# Refining an antibody Fv against the ethanolamine utilization protein EutP

## A charged patch beside a greasy one

The target is EutP, the ethanolamine utilization protein, from Lactobacillaceae. The site on it poses a mixed chemical problem. Acidic and basic side chains sit close together in one part, while another part offers aromatic, methionine and proline surface, and backbone groups along a strand are open to hydrogen bonding. A binder has to pair charges where they occur and still cover the greasy ground between them.

The binder is an antibody Fv. All structures and effects described here come from a structural model; they are plausible predictions that no experiment has checked.

Target sequence: MRKAMFVGAHNSGKTTLIQRLHHQKIQSSETQSIEFCDDMIDTPGEYTENRHFYTPLITTSVNAKIIAVIQSATDNRPIFPPGFVTMFQPQAIGIINKIDIATPAEIDYAVGQLREAGIQQIFKVSALTGEAIPMLNDYFAK

Starting binder, heavy then light chain: VH: QVQLVQSGAEVKKPGASVKVSCKASGYTFTTYVMNWVRQAPGQGLEWIGWIYPKSGTTKYNEKFKGRVTMTRDTSISTAYMELSRLRSDDTAVYYCATERPSSPQSLEYWGQGTLVTVSS VL: DIQMTQSPSSLSASVGDRVTITCKASQNIYDFLAWFQQKPGKAPKALIYSATSLQSGVPSRFSGSGSGTDFTLTISSLQPEDFATYYCQQNFEGPPTFGQGTKLEIK

Co-folded model of the target and the binder:
Amino acid sequence: MRKAMFVGAHNSGKTTLIQRLHHQKIQSSETQSIEFCDDMIDTPGEYTENRHFYTPLITTSVNAKIIAVIQSATDNRPIFPPGFVTMFQPQAIGIINKIDIATPAEIDYAVGQLREAGIQQIFKVSALTGEAIPMLNDYFAK
Amino acid sequence: QVQLVQSGAEVKKPGASVKVSCKASGYTFTTYVMNWVRQAPGQGLEWIGWIYPKSGTTKYNEKFKGRVTMTRDTSISTAYMELSRLRSDDTAVYYCATERPSSPQSLEYWGQGTLVTVSS
Amino acid sequence: DIQMTQSPSSLSASVGDRVTITCKASQNIYDFLAWFQQKPGKAPKALIYSATSLQSGVPSRFSGSGSGTDFTLTISSLQPEDFATYYCQQNFEGPPTFGQGTKLEIK
Repeated sequence: MRKAMFVGAHNSGKTTLIQRLHHQKIQSSETQSIEFCDDMIDTPGEYTENRHFYTPLITTSVNAKIIAVIQSATDNRPIFPPGFVTMFQPQAIGIINKIDIATPAEIDYAVGQLREAGIQQIFKVSALTGEAIPMLNDYFAK
Repeated sequence: QVQLVQSGAEVKKPGASVKVSCKASGYTFTTYVMNWVRQAPGQGLEWIGWIYPKSGTTKYNEKFKGRVTMTRDTSISTAYMELSRLRSDDTAVYYCATERPSSPQSLEYWGQGTLVTVSS
Repeated sequence: DIQMTQSPSSLSASVGDRVTITCKASQNIYDFLAWFQQKPGKAPKALIYSATSLQSGVPSRFSGSGSGTDFTLTISSLQPEDFATYYCQQNFEGPPTFGQGTKLEIK
């Protein structure tokens, strides 16, 4: 069973975050950083393509302990529908990325988006600076 | 200045329902999560659930699932908590408290509390 | 559910004393801990968030320390208005839960 399935928009910093989590843990093949995609599922296209694309997401999610929903603190788009995480059996967490460049109001908005999606537990990180990445790594290792 | 003003005290019989209101002012009601917490006489604090007023999305403590409903009316910046099938051990002061999302993990502003007494 | 256990349950102290109150979580909650003050007949008042960060408007004699499972609230020089009940709260996982409270009384 995988540690987590990662979901988020392309510009959320999801790829960078996954690389930071894996590079801090494993230092073997640098040319295969993108192979962390084995633990990741891209959310294709507009978040309004709900029925056709949600079934593979639900099916894949049973192979993960945690659903990690990634939101950029600086992204003001309505990415996730209300109650998005209720379709998954595993526990869902939220990760707000890019907090190093976000205002308090932008962080408020991002938290609200994750709450609307049904998420209780929210981590605030910066994949770029490494803020709170050690804590997130420790959380996933348990 | 942030202010949360709750409805007045209520006396109920077992089996009845109660609906407590919480009117917010001094901030943008739709963007802050509203929590409900209760305190039985001489006891500690117990979280009931929250509502996100923008969407109406709720999360309930499993202890209360099936008996609690949280709603809101964004036109009057008011949140509601309804508890049904009341028992004597539901006697408590019920608080609304706002969670400021950017100040993580703290209930920063609280209503004055609403005493609900359940007695035969 | 994560259980929060406070020590002591009650404490008697004099104005000017240094007071410490502890809170233990049943599992690692990292720094996802808040402290509240409550006076009789009043709503709780937020003091500390994220284990160590002082809430705006709270006097600097209050401080929080700890991480993981063991946390401490310290009042460096007790004032008459500090006699109250104090609660810790976790909001890391599951339903947010509170400690049973610590009543701080005048000696």

Binder residues carry the prefix H: or L:, and residues without a prefix belong to the target. Numbering runs sequentially along each chain, so it differs from standard antibody schemes.

In the starting design, the heavy chain covers the charged helix around Arg115 and Glu116, with H:Glu99 forming a salt bridge to Arg115. The light chain covers Phe123, Met135 and Tyr139. Each design below is compared with the template, meaning the best design so far.

## CDR-H2 at Glu116, with a light-chain partner

The first design combined H:T57N in CDR-H2 with L:F32E in CDR-L1. Predicted binding was greatly reduced, and the template stayed as it was. In the template, H:Thr57 packed against Glu116 and L:Phe32 against Phe123. The model could not place the altered binder with confidence, so no new contacts can be read. One likely factor is that L:F32E put a negative charge where an aromatic ring had met another ring, but the two swaps were not separated.

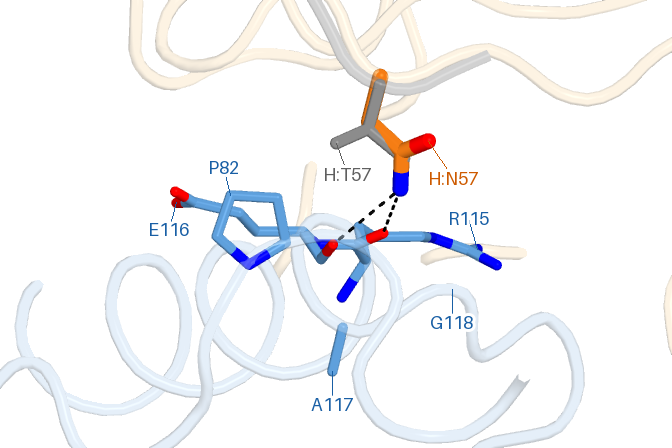
Close-up of H:T57N, with target residues Pro82, Arg115, Glu116, Ala117 and Gly118; the old side chain is gray, the new one orange and the target blue. Only one of the repeated predictions is pictured each time, with dashes for its possible hydrogen bonds; the text counts only contacts that most of the models share.

The next design joined H:Y52S + H:K54F in CDR-H2 with L:P96G in CDR-L3. It was a far poorer predicted binder, and none of the three was kept. H:Tyr52 had packed on Gly112 and Glu116, while H:Lys54 only grazed Tyr109 and Gln113, and L:Pro96 made slight contact with Gln120. Again the binder had no reliable placement. Serine is much smaller than tyrosine and has no ring, so lost contact at position 52 may have contributed, though any of the three could be involved.

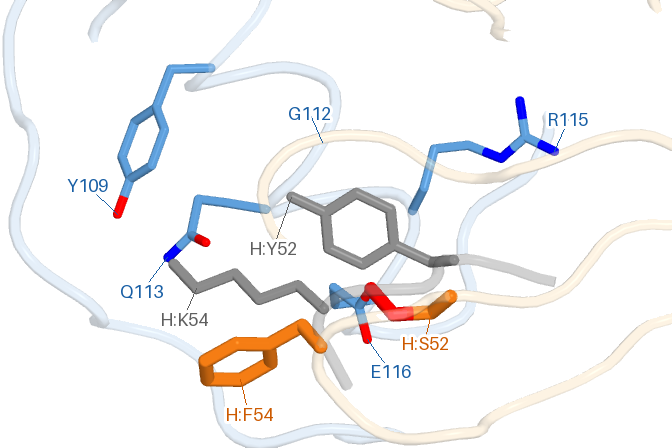
Close-up of H:Y52S and H:K54F, with target residues Tyr109, Gly112, Gln113, Arg115 and Glu116.

## CDR-L3 at Gln120, and CDR-H2 again

L:P96W was tried alone. It is predicted to strengthen binding by a large margin, and it became part of the template. The slight touch of L:Pro96 on Gln120 gave way to firm packing by L:Trp96 on the same residue. Heavy-chain contacts grew too: H:Trp47 and H:Trp50 now packed on Gln120, and H:Tyr32 gained a hydrogen bond to Asp108. The larger aromatic surface of tryptophan probably explains the better contact with Gln120.

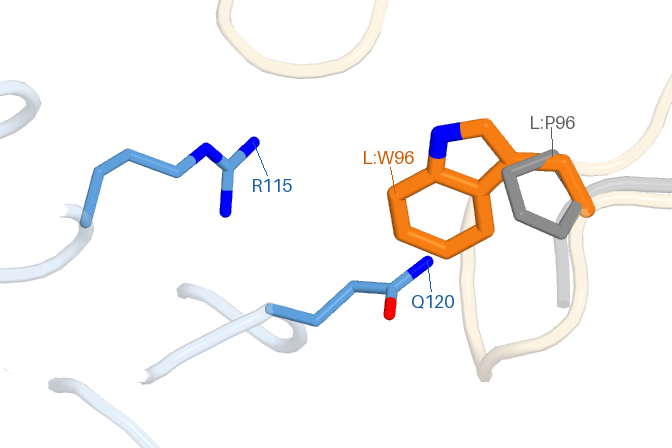
Close-up of L:P96W, with target residues Arg115 and Gln120.

Next came H:T57V + H:L107F, in CDR-H2 and CDR-H3. Predicted affinity increased, and both swaps were carried forward. H:Thr57 had packed on Glu116 and hydrogen-bonded to its backbone; H:Val57 packed on Pro82 instead. Valine is nonpolar, which plausibly suits a proline neighbor better than it suits an acid. Position 107 had no steady target contact before or after, so the contacts point toward position 57 without proving its role.

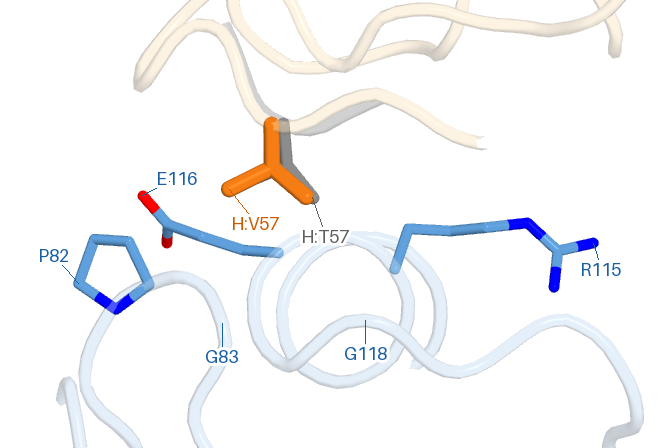
Close-up of H:T57V, with target residues Pro82, Gly83, Arg115, Glu116 and Gly118.

## The light chain at Met135, Asp138 and Tyr139

H:Q105M in CDR-H3 was combined with L:Y30F in CDR-L1 and L:G94S in CDR-L3. The combination is predicted to be very harmful, and the template did not change. L:Tyr30 had packed on Met135, Asp138 and Tyr139, with hydrogen bonds to Asp138 and to the backbone of Tyr139. H:Gln105 and L:Gly94 made only slight contacts. The new binder could not be positioned confidently. Phenylalanine keeps the ring but lacks the hydroxyl, so lost hydrogen bonding is a reasonable suspect, not an isolated cause.

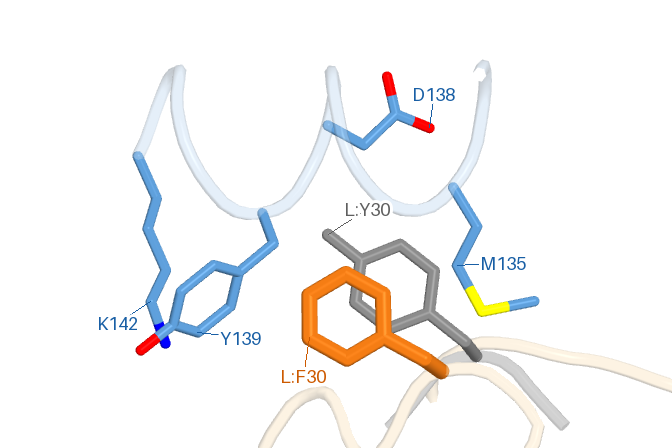
Close-up of L:Y30F, with target residues Met135, Asp138, Tyr139 and Lys142.

Position 30 changed again in L:Y30I + L:F92Y. Predicted binding was much weaker, so L:Tyr30 and L:Phe92 both remained. L:Phe92 had packed on Gln121, Phe123 and Tyr139, and its backbone hydrogen-bonded to Gln121. No dependable arrangement emerged for the pair of swaps. Isoleucine, like phenylalanine, cannot replace the tyrosine hydroxyl, which may matter here; the share owed to L:F92Y is unknown.

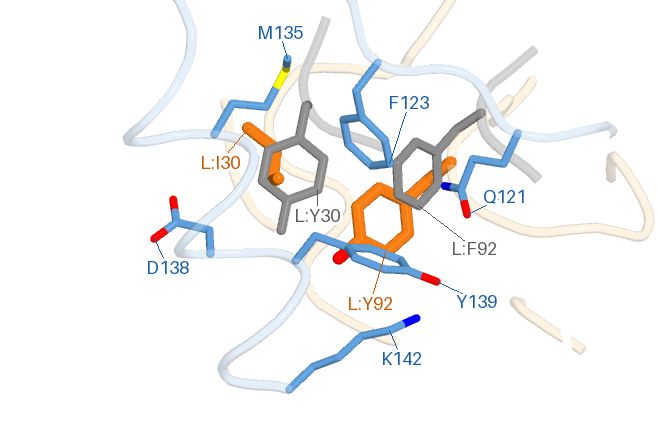
Close-up of L:Y30I and L:F92Y, with target residues Gln121, Phe123, Met135, Asp138, Tyr139 and Lys142.

L:F32P was made on its own in CDR-L1. It was a poorer predicted binder, and L:Phe32 was retained. In the template of that stage, L:Phe32 packed on Met135; L:Pro32 had no steady contact with the target, and neighboring L:Tyr30 lost its packing on Tyr139. Loss of the aromatic ring probably removed useful nonpolar contact.

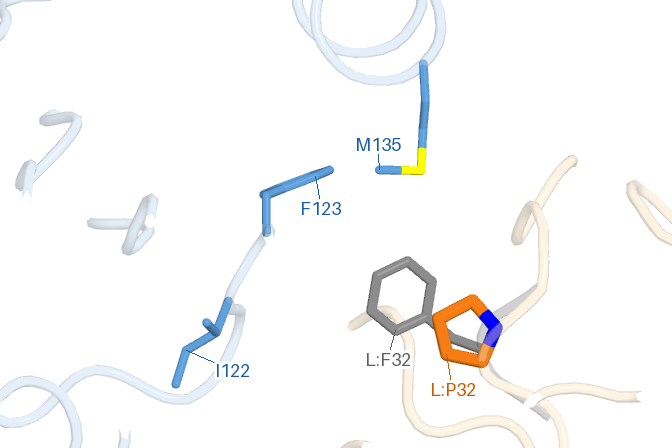
Close-up of L:F32P, with target residues Ile122, Phe123 and Met135.

## CDR-H1 and CDR-H3 around Arg115

Three heavy-chain swaps came together: H:V33A in CDR-H1, with H:F107L + H:E108G in CDR-H3. Predicted binding was improved, and all three entered the template, returning position 107 to its original leucine. H:Val33 had packed on Arg115, whereas H:Ala33 touched it only lightly. Positions 107 and 108 had no steady target contact in either version. Elsewhere, the H:Gln105 side chain gained a hydrogen bond to the backbone of Ile122, and L:Phe32 packed on Phe123. The contacts do not show which swap brought the gain.

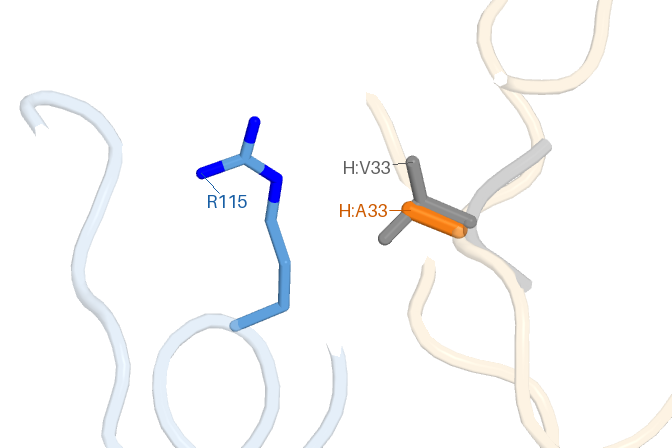
Close-up of H:V33A, with target residue Arg115.

H:E99Q, in CDR-H3, was tested alone. Predicted affinity decreased sharply, and H:Glu99 was kept. In the template, H:Glu99 formed a salt bridge with Arg115. Glutamine is similar in size but uncharged, so it cannot form that salt bridge, which likely accounts for much of the loss. The model had no trustworthy placement for this variant.

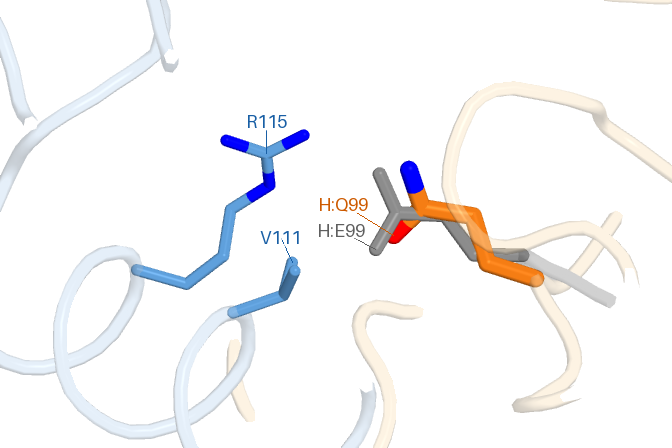
Close-up of H:E99Q, the variant laid onto the earlier design's pose, with target residues Val111 and Arg115.

## CDR-L1 at Phe123 and Met135

L:D31W + L:F32M changed two neighbors in CDR-L1. The pair is predicted to weaken binding, and neither was adopted. L:Asp31 had no steady target contact, while L:Trp31 packed on Met135. L:Phe32 had packed on Phe123 and Met135; L:Met32 merely brushed them and Ile122. Further away, H:Tyr32 lost its packing on Asp108, H:Gln105 its hydrogen bond to the Ile122 backbone, and L:Tyr30 its hydrogen bond to the Tyr139 backbone. Methionine is nonpolar but not aromatic, so it may be a weaker partner for Phe123, and the new tryptophan contact did not make up the difference.

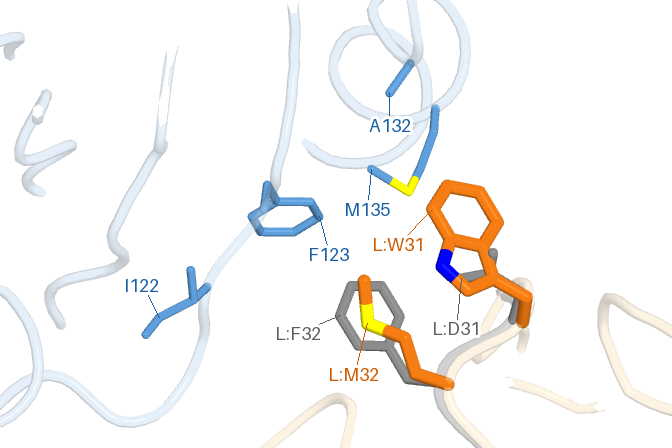
Close-up of L:D31W and L:F32M, with target residues Ile122, Phe123, Ala132 and Met135.

## The heavy-chain loops from Asp108 to Glu116

H:Y32F + H:K54R + H:S102D spanned all three heavy-chain CDRs. Predicted binding was essentially unchanged, and the template was left alone. H:Phe32 still packed on Asp108, as H:Tyr32 had. H:Lys54 had only brushed Tyr109 and Glu116, while H:Arg54 formed a salt bridge with Glu116 and a hydrogen bond to Tyr109. The backbone of H:Ser102 had hydrogen-bonded to Asp108; H:Asp102 kept just a slight contact. Placing one acid near another is usually unfavorable, so a cost there may have offset the gain at position 54.

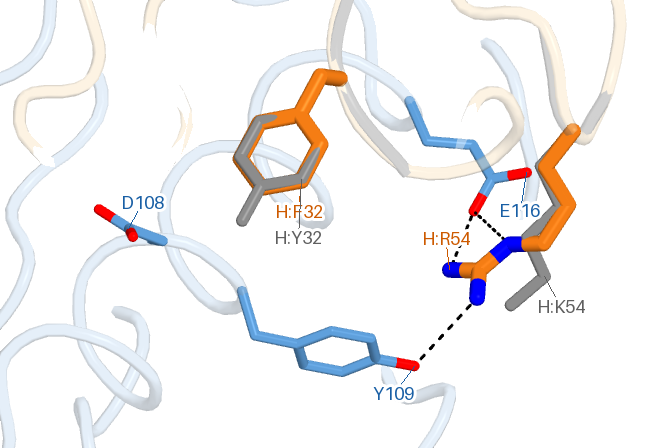
Close-up of H:Y32F and H:K54R, with target residues Asp108, Tyr109 and Glu116.

H:Y52L + H:S103Y altered CDR-H2 and CDR-H3. This design was a far poorer predicted binder, and both original residues stayed. H:Tyr52 had packed on Gly112, Arg115 and Glu116, and H:Ser103 had lightly touched Asp108. The model gave no convincing placement afterward. Leucine is nonpolar but has no aromatic ring, and serine at position 52 lacked one too, so the ring may be what this position needs; H:S103Y could also have contributed.

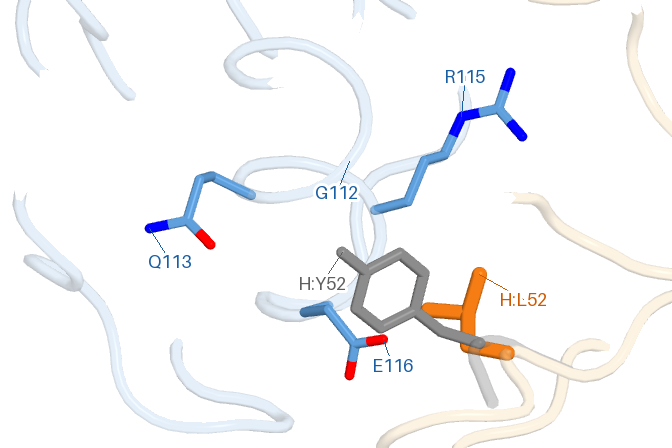
Close-up of H:Y52L, with target residues Gly112, Gln113, Arg115 and Glu116.

H:Y32K + H:V57L + H:Q105E again touched all three heavy-chain CDRs. Predicted binding was greatly reduced, and none was carried forward. H:Lys32 formed a salt bridge with Asp108 in place of tyrosine's packing. H:Leu57 packed on Gly83 and Glu116, whereas H:Val57 had packed on Pro82. H:Glu105 lost the hydrogen bond to the Ile122 backbone and only grazed Arg115, and H:Ser55 lost its hydrogen bond to Glu116. The new salt bridge evidently did not compensate, but the contacts cannot divide the loss among the swaps.

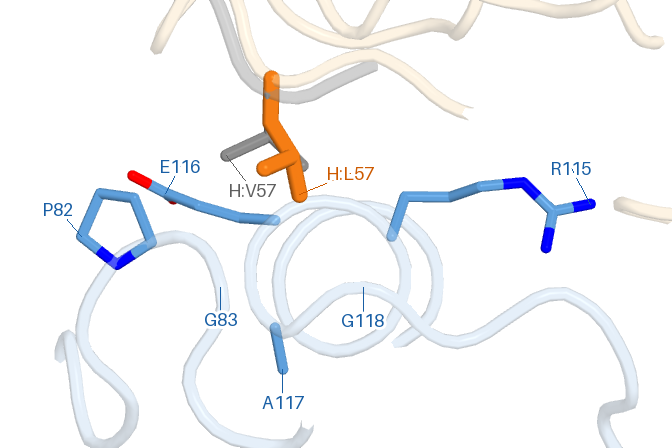
Close-up of H:V57L, with target residues Pro82, Gly83, Arg115, Glu116, Ala117 and Gly118.

H:K54R returned, this time with L:G94P in CDR-L3. The pair is predicted to be very harmful, and the template kept H:Lys54 and L:Gly94. H:Arg54 again formed a salt bridge with Glu116, and L:Pro94 packed on Gln120, which L:Gly94 had barely met. Yet H:Trp47 lost its packing on Gln120, L:Phe92 its packing on Gln121, and H:Ser55 its hydrogen bond to Glu116. Since H:K54R had been harmless in an earlier combination, suspicion falls on L:G94P; proline's restricted backbone may disturb the loop.

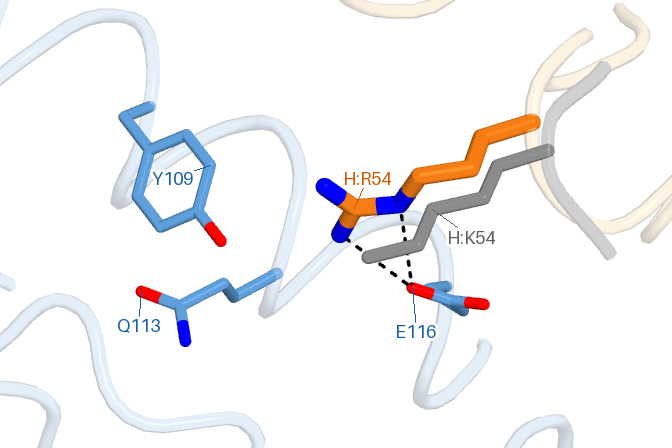
Close-up of H:K54R, with target residues Tyr109, Gln113 and Glu116.

## What this site on EutP wants from a binder

The best design overall is the template that emerged from H:V33A + H:F107L + H:E108G. Relative to the start it carries H:V33A, H:T57V, H:E108G and L:P96W, and it is a far better predicted binder.

Final binder, heavy then light chain: VH: QVQLVQSGAEVKKPGASVKVSCKASGYTFTTYAMNWVRQAPGQGLEWIGWIYPKSGVTKYNEKFKGRVTMTRDTSISTAYMELSRLRSDDTAVYYCATERPSSPQSLGYWGQGTLVTVSS VL: DIQMTQSPSSLSASVGDRVTITCKASQNIYDFLAWFQQKPGKAPKALIYSATSLQSGVPSRFSGSGSGTDFTLTISSLQPEDFATYYCQQNFEGPWTFGQGTKLEIK

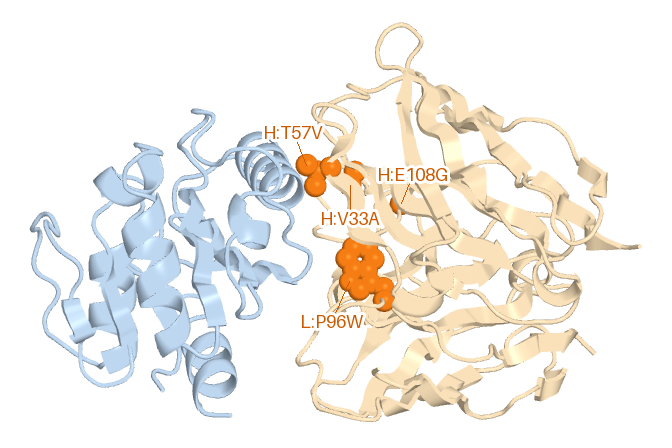
The whole final complex, with the target pale blue, the binder pale orange, and the side chains that differ from the start shown as orange spheres.

The predictions favor an acid at H:99 to pair with Arg115; removing only its charge was very costly. They also favor a large aromatic at L:96, where tryptophan packs on Gln120 and Arg115. Both lessons rest on single swaps.

At L:32, the predictions favor phenylalanine against Phe123 and Met135. Proline alone was worse, and glutamate and methionine did no better in combinations. Tyrosine looks valuable at L:30, for its hydroxyl as well as its ring, and at H:52, for its ring. At both positions every replacement tried came with a large predicted loss, though always alongside other swaps.

At H:57, compact, nonpolar valine beside Pro82 is favored over threonine, while asparagine and leucine appeared only in poorer combinations. A small residue at H:33 is tolerated, but its own benefit is unproven. Arginine at H:54 gains a salt bridge with Glu116 without a demonstrated gain in predicted binding.

What to avoid follows from this: neutralizing H:Glu99, trimming the aromatic residues that cover the greasy patch, and, more tentatively, putting proline at L:94. An added contact is not enough by itself, because several designs gained one and were still predicted to bind less well.